# An antibody Fv against a Chlorobaculum HD domain-containing protein

The target was an HD domain-containing protein from Chlorobaculum.

Target sequence: MKADNEQVSMADALIDPWLSVIGRDFEGYRNHCRRVFLFGCALAGKDGDNQQKIAIAAAYHDLGIWTDGTFDYLGPSKRLARAYLESIGKTDWADEIEAMIENHHKLGPWSCNPAWLVEPFRQADWIDVTFGARNFGLPRRYILEIQGRYPNAGYHPALARLTFERMKTHPKDPLPMFKW

Starting Fv, with the heavy (H:) and light (L:) chains each numbered sequentially: VH: QVQLLESGGKLVKPGGSLRLSCAASGFTFSDSAMIWIRQAPGKGLEWISYIFPYTDRTIYADSLMGRFTISRDNAKNSLYLQMNSLRTEDTAVYYCAREILRRSGGRYRYSIIPHWGQGTLVTVSS VL: DIVMTQSPLSLPVTPGEPASISCRSSQSLLNGNGNNLLEWYLQKPGQSPQLLIYLASNRFSGVPDRFSGSGSGTDFTLKISRVEAEDAGVYYCMQTDSALSTFGGGTKVEIK

Every structure and every effect on binding described here was a computational prediction, not a measurement.

## Step 1. H:p.Arg103Thr

When H:p.Arg103Thr was assessed, the variant was predicted to outperform the starting design. H:Arg103, in CDR-H3, had placed its positive charge close to that of target Lys46, whereas threonine made no steady contact with the target. The gain therefore probably came from relieving repulsion, with no new bond needed. This variant became the reference, the best design so far and the basis for further substitutions.

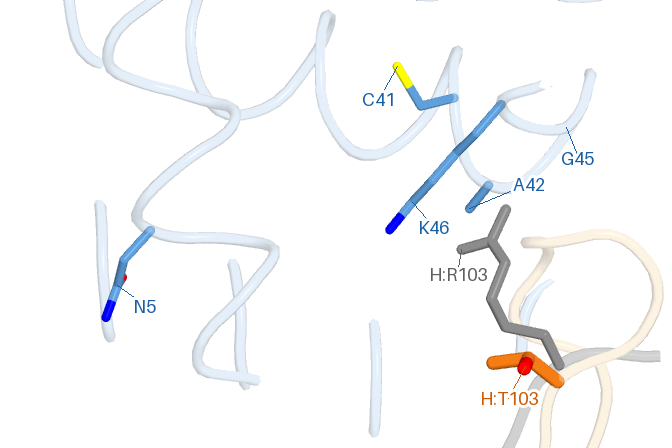
H:p.Arg103Thr near target Ala42, Gly45 and Lys46, with the old side chain in gray, the new one in orange and target residues in blue. Each close-up shows one of several predicted models, with close polar atoms joined by dashes; the text goes by what most predictions agree on, which may be fewer bonds.

## Step 2. H:p.Tyr110Ile

The calculations indicated that H:p.Tyr110Ile was neutral toward complex formation. The CDR-H3 tyrosine had only grazed target Pro139, and isoleucine did the same. So marginal a contact apparently had little use for an aromatic ring or a hydroxyl group. The reference was unchanged.

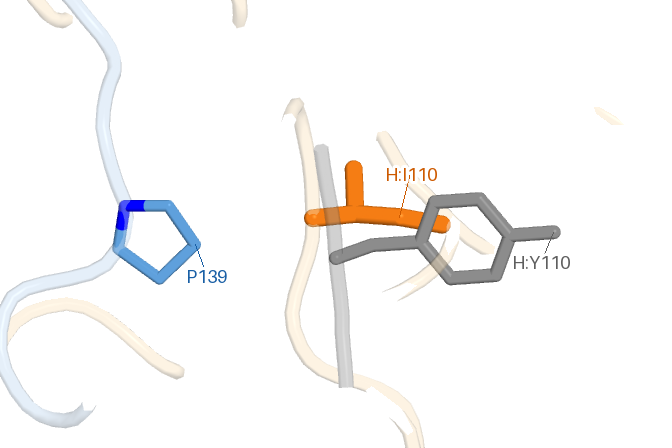
H:p.Tyr110Ile beside target Pro139.

## Step 3. H:p.Phe52Leu

The H:p.Phe52Leu variant was predicted to bind far less strongly than the reference. H:Phe52, in CDR-H2, had lain against Leu144 and Glu145 on a target helix, and with leucine the Fv could not be placed reliably on the target. Leucine preserved hydrophobicity but lacked the broad, flat face of the ring, which suggested that shape mattered here. Phenylalanine was retained.

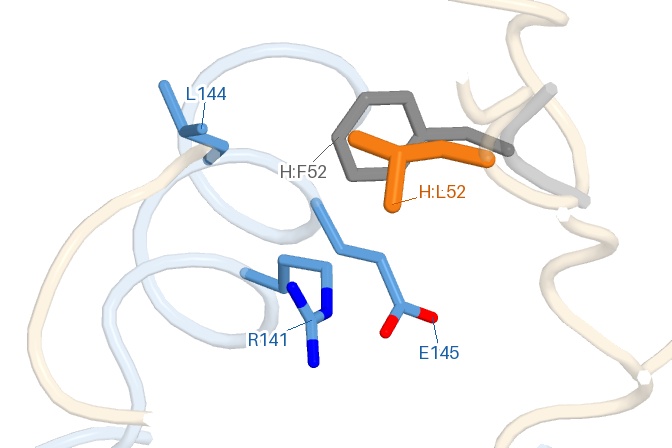
H:p.Phe52Leu with target Arg141, Leu144 and Glu145.

## Step 4. H:p.Phe52Asp

With H:p.Phe52Asp, predicted binding weakened sharply. The phenylalanine's packing against target Leu144 and Glu145 again gave way to an uncertain binding mode. A short carboxylate would be expected to cover the leucine poorly and to repel the glutamate, although the earlier leucine variant showed that this position could suffer without any added charge. The substitution was discarded.

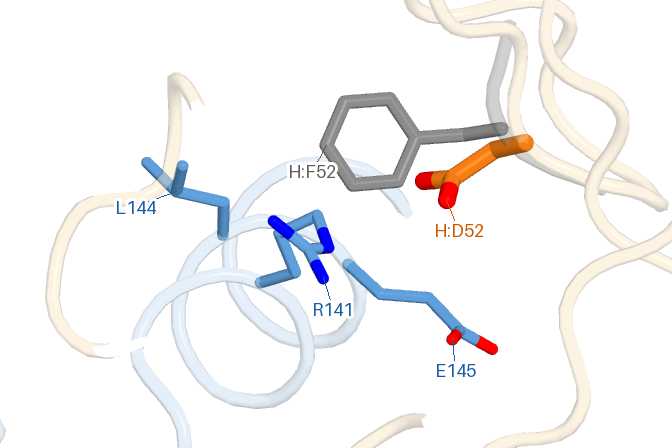
H:p.Phe52Asp, laid onto the reference pose, with target Arg141, Leu144 and Glu145.

## Step 5. H:p.Arg57Thr

The predicted affinity of the H:p.Arg57Thr variant sank far below that of the reference. H:Arg57, in CDR-H2, had donated a hydrogen bond to the backbone of target Leu144 and rested against Gly148. The threonine variant had no dependable pose, and its side chain was probably too short to serve either role. The same exchange had helped at H:103, but that arginine had faced a like charge, whereas this one had a hydrogen-bonding partner. H:Arg57 stayed.

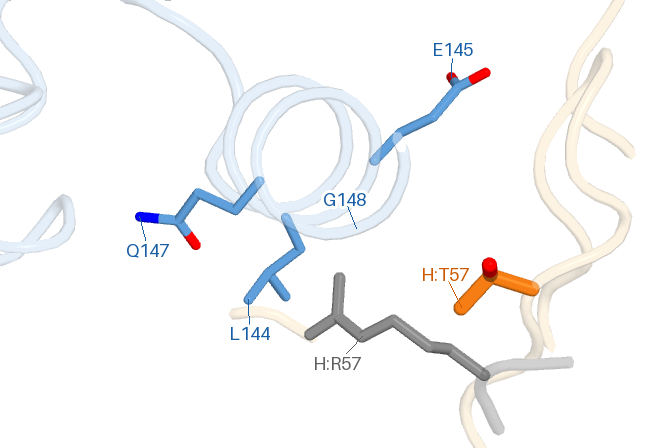
H:p.Arg57Thr with target Leu144, Glu145, Gln147 and Gly148.

## Step 6. H:p.Phe52His

Assessed next, H:p.Phe52His was predicted to underperform the reference by a wide margin. Histidine offered a flat ring in place of the one that had covered target Leu144 and Glu145, yet no credible arrangement of the complex emerged. Imidazole is smaller and more polar than a phenyl group. Together, the three replacements suggested a need for size, flatness and nonpolar character in one side chain, and H:Phe52 was kept.

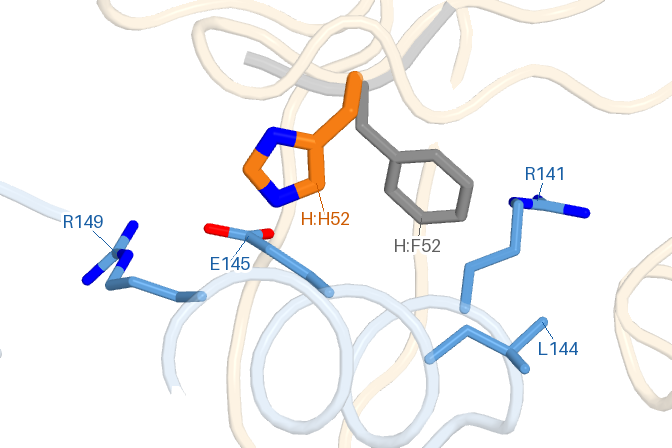
H:p.Phe52His, superimposed on the reference pose, with target Arg141, Leu144, Glu145 and Arg149.

## Step 7. L:p.Ser101Lys

According to the calculations, L:p.Ser101Lys strongly disfavored complex formation. L:Ser101, in CDR-L3, had formed a hydrogen bond with target Arg141, a residue also engaged by H:Trp47, H:Tyr50 and H:Glu99. With lysine, the position of the Fv became uncertain. A long, positively charged side chain plausibly both crowded this site and repelled the arginine. The reference kept its serine.

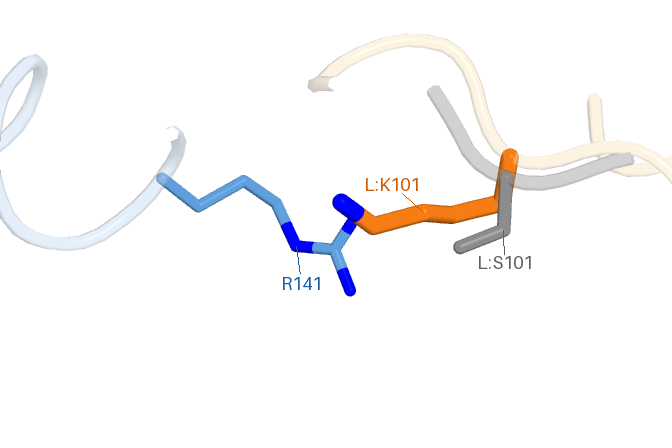
L:p.Ser101Lys, laid onto the reference pose, beside target Arg141.

## Step 8. L:p.Ser101Gly

The L:p.Ser101Gly variant was expected to bind about as strongly as the reference. Glycine gave up the serine's hydrogen bond and only brushed target Arg141, but L:Thr96 gained a hydrogen bond to that arginine. Farther away, H:Arg109 formed a salt bridge with target Asp4 while also approaching the like charge of Lys46. The serine hydroxyl thus appeared dispensable, perhaps because a neighbor could compensate. The substitution was not carried forward.

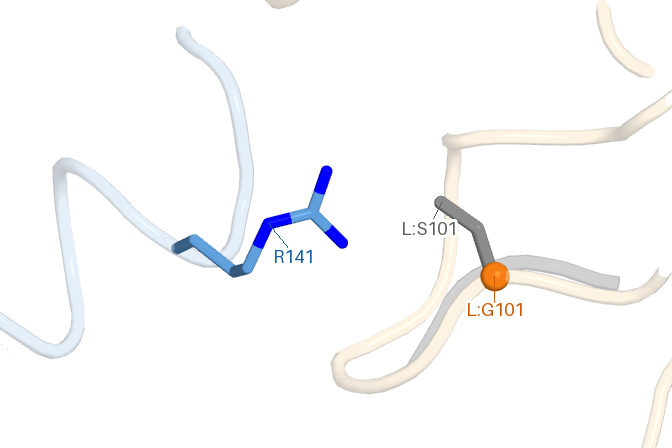
L:p.Ser101Gly beside target Arg141.

## Step 9. L:p.Gly32Arg

With L:p.Gly32Arg, modelled binding weakened. The CDR-L1 glycine had lightly touched Phe136 and Gly137 in a target loop. Arginine packed against Phe136 but also brought its charge near target Arg134. Repulsion probably outweighed the added packing, although the loss of glycine's backbone freedom could also have contributed. Glycine was retained.

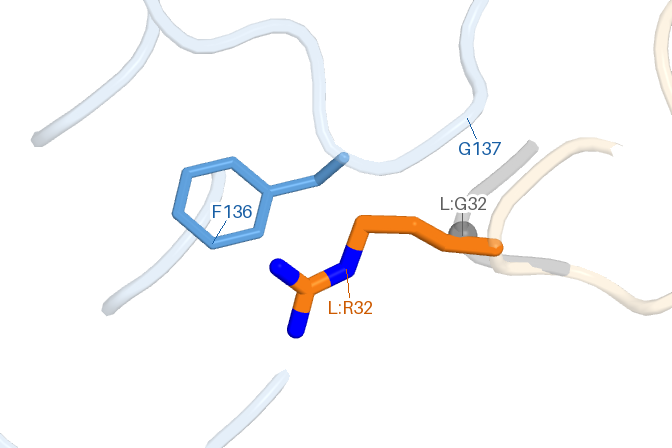
L:p.Gly32Arg next to target Phe136 and Gly137.

## Step 10. H:p.Leu101Phe

The predicted affinity of the H:p.Leu101Phe variant rose above that of the reference. In CDR-H3, leucine had packed against target Tyr142, and phenylalanine extended that contact to Pro139 and Arg141. Elsewhere, H:Tyr108 settled against target Leu43 and H:Arg109 gained a salt bridge with Asp4, while L:Asp97 lost its backbone hydrogen bond to Arg140.

Aromatic rings pair well with proline, tyrosine and arginine side chains, so fuller coverage of this patch was a likely source of the gain. The variant, which also carried H:Thr103, became the reference.

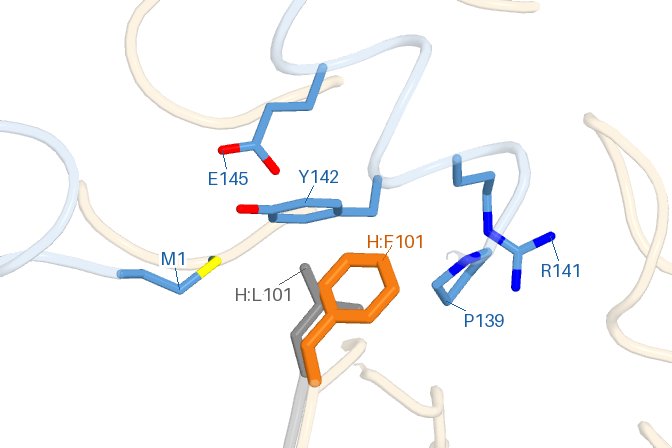
H:p.Leu101Phe among target Met1, Pro139, Arg141, Tyr142 and Glu145.

## Step 11. H:p.Arg109Leu

On assessment, H:p.Arg109Leu was predicted to outperform the reference. This CDR-H3 arginine had had mixed surroundings: it formed a salt bridge with target Asp4 and packed against Ala42, Pro139 and Tyr142, but lay close to Lys46. Leucine kept the contacts with Pro139 and Tyr142 and added one with Met1. L:Asp97 recovered its backbone hydrogen bond to target Arg140, while H:Tyr108 lost its backbone hydrogen bond with Ala42 and its packing on Leu43.

A nonpolar side chain seemed to suit this largely hydrophobic patch, and removing the repulsion from Lys46 may have helped repay the lost salt bridge. The variant became the reference.

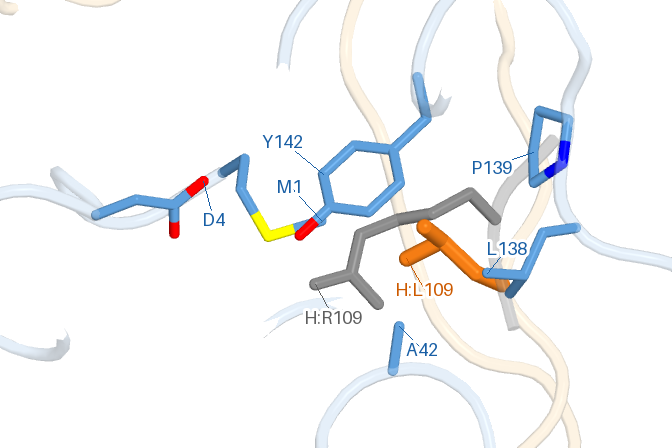
H:p.Arg109Leu with target Met1, Asp4, Ala42, Pro139 and Tyr142.

## Step 12. L:p.Thr96Asp

The calculations indicated that L:p.Thr96Asp neither favored nor disfavored complex formation. The CDR-L3 threonine had made only glancing contact with target Arg141. Aspartate formed a salt bridge with it, but neighboring L:Asp97 lost its backbone hydrogen bond to Arg140. That loss, or the cost of stripping water from a carboxylate, may have cancelled the benefit, particularly as Arg141 already had an acidic partner in H:Glu99. The reference stood.

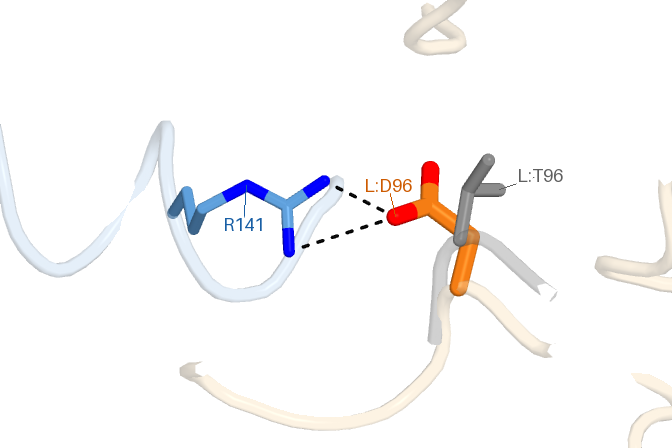
L:p.Thr96Asp beside target Arg141.

## Step 13. H:p.Thr55Ser

The H:p.Thr55Ser variant was predicted to bind about as strongly as the reference. In that design, the CDR-H2 threonine only skimmed target Gly148 and Arg149, whereas serine sat against Gly148. Either small hydroxyl-bearing residue appeared adequate at this edge of the interface, and threonine remained.

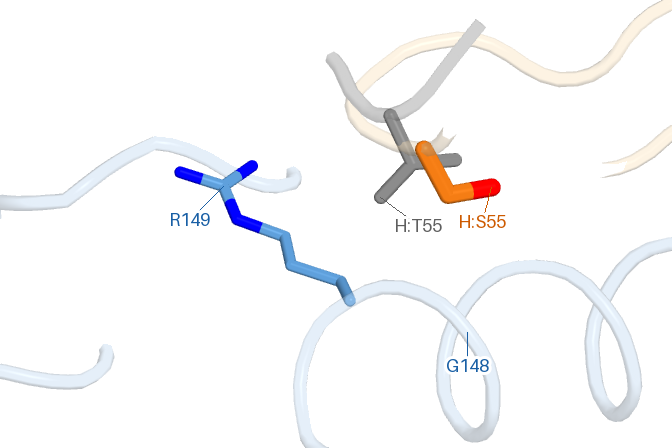
H:p.Thr55Ser near target Gly148 and Arg149.

## Step 14. H:p.Tyr108His

With H:p.Tyr108His, predicted binding held steady. This CDR-H3 tyrosine had lost its hold on the target in step 11, and histidine likewise made no persistent contact. The exchange presumably left the interface with little to gain or lose, and it was not adopted.

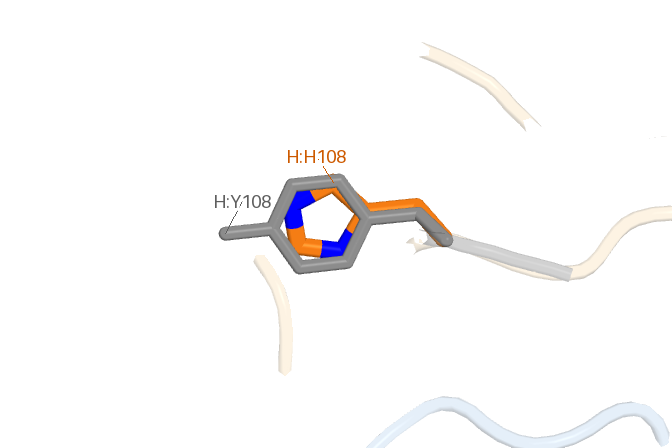
H:p.Tyr108His, with no target residue close enough to be drawn.

## Step 15. L:p.Ser101Thr

The computed affinity of the L:p.Ser101Thr variant fell below that of the reference. Threonine preserved the serine's hydrogen bond to target Arg141, but the surroundings shifted. Framework residue H:Trp47 lost its packing against Arg141, H:Phe52 gained contact with it, and L:Asp97 lost its backbone hydrogen bond to Arg140.

The extra methyl group probably disturbed a tight site. Since glycine had been tolerated and lysine had not, small size appeared to matter more at L:101 than the hydrogen bond. Serine was kept.

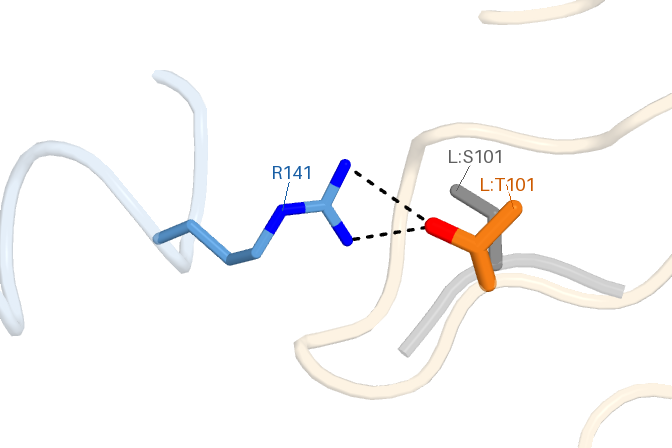
L:p.Ser101Thr beside target Arg141.

## Step 16. H:p.Asp31Glu

When H:p.Asp31Glu was assessed, the variant was predicted to perform like the reference. The CDR-H1 aspartate had no stable contact with the target, and the longer glutamate just reached target Lys2 without forming a salt bridge. H:Phe101 and H:Leu109 both lost their packing against target Met1, which suggested that contacts with the target's N-terminus counted for little. The reference was unchanged.

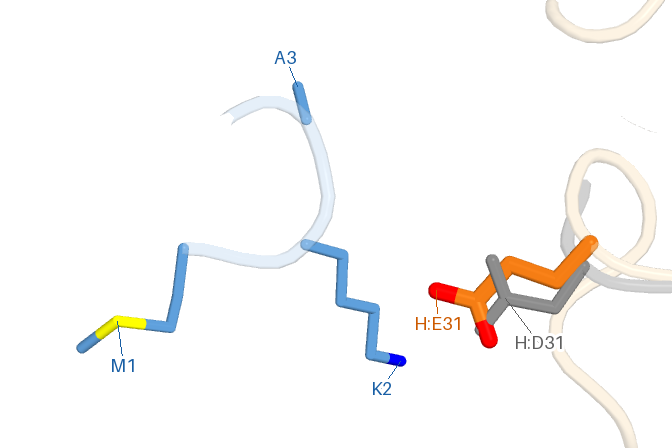
H:p.Asp31Glu near target Met1, Lys2 and Ala3.

## Step 17. H:p.Tyr50Gln

The calculations indicated that H:p.Tyr50Gln heavily disfavored complex formation. H:Tyr50, in CDR-H2, had packed against target Arg141, and the glutamine variant yielded no trustworthy pose. An aromatic face can support an arginine through stacking and cation–π attraction, which a flexible amide would probably replace poorly. Tyrosine was retained.

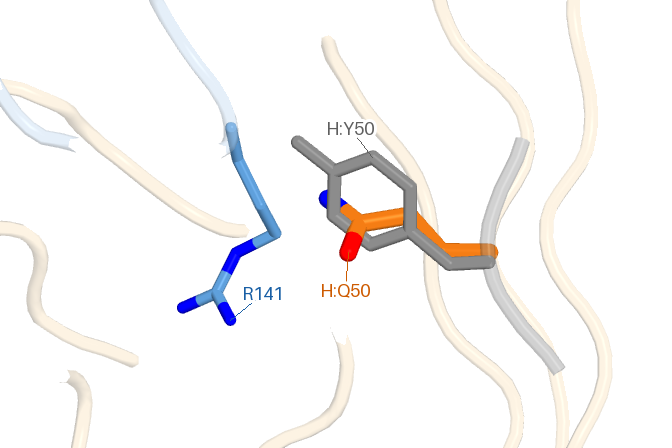
H:p.Tyr50Gln, superimposed on the reference pose, beside target Arg141.

## The resulting design

The best design was that of step 11, H:p.Leu101Phe/p.Arg103Thr/p.Arg109Leu, with every substitution in CDR-H3. It was predicted to bind far better than the starting Fv, although its interface was modelled with only moderate confidence.

Final sequence: VH: QVQLLESGGKLVKPGGSLRLSCAASGFTFSDSAMIWIRQAPGKGLEWISYIFPYTDRTIYADSLMGRFTISRDNAKNSLYLQMNSLRTEDTAVYYCAREIFRTSGGRYLYSIIPHWGQGTLVTVSS VL: DIVMTQSPLSLPVTPGEPASISCRSSQSLLNGNGNNLLEWYLQKPGQSPQLLIYLASNRFSGVPDRFSGSGSGTDFTLKISRVEAEDAGVYYCMQTDSALSTFGGGTKVEIK

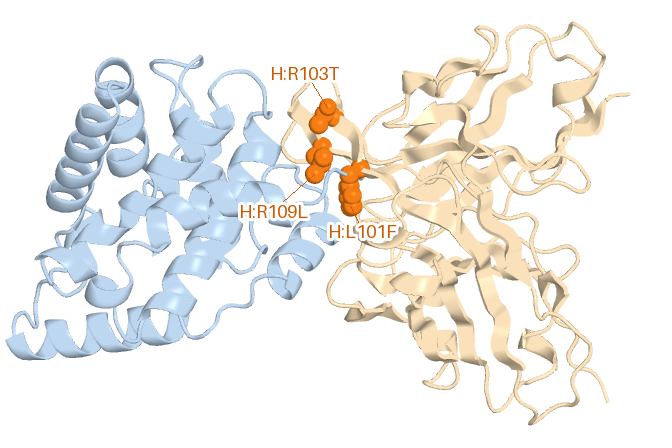
The whole final complex, with the target in pale blue, the binder in pale orange and the side chains that differ from the start as orange spheres.

## What the target wanted from a binder

The predicted interface centered on target Arg141. Around it, the predictions favored an aromatic residue at H:50 and a small one, serine or glycine, at L:101. H:Trp47, the salt bridge from H:Glu99 and the backbone hydrogen bonds from L:Ser98 and L:Ala99 completed this site, although those residues were never varied.

Along the same helix, the predictions favored phenylalanine at H:52 against target Leu144 and Glu145, and the long reach of arginine at H:57 to the Leu144 backbone. Over target Pro139 and Tyr142, they favored nonpolar packing from phenylalanine at H:101 and leucine at H:109, with uncharged threonine at H:103 in place of the arginine near Lys46. The lightly engaged positions H:31, H:55, H:108 and H:110 were indifferent to the replacements tried.

The predictions argued against positive charge near target Lys46, Arg134 or Arg141, against anything larger than serine at L:101, and against shrinking the side chains at H:50, H:52 or H:57. They also gave no reason to pursue salt bridges for their own sake: adding one to Arg141 brought no predicted benefit, and the best design had given up the one to Asp4.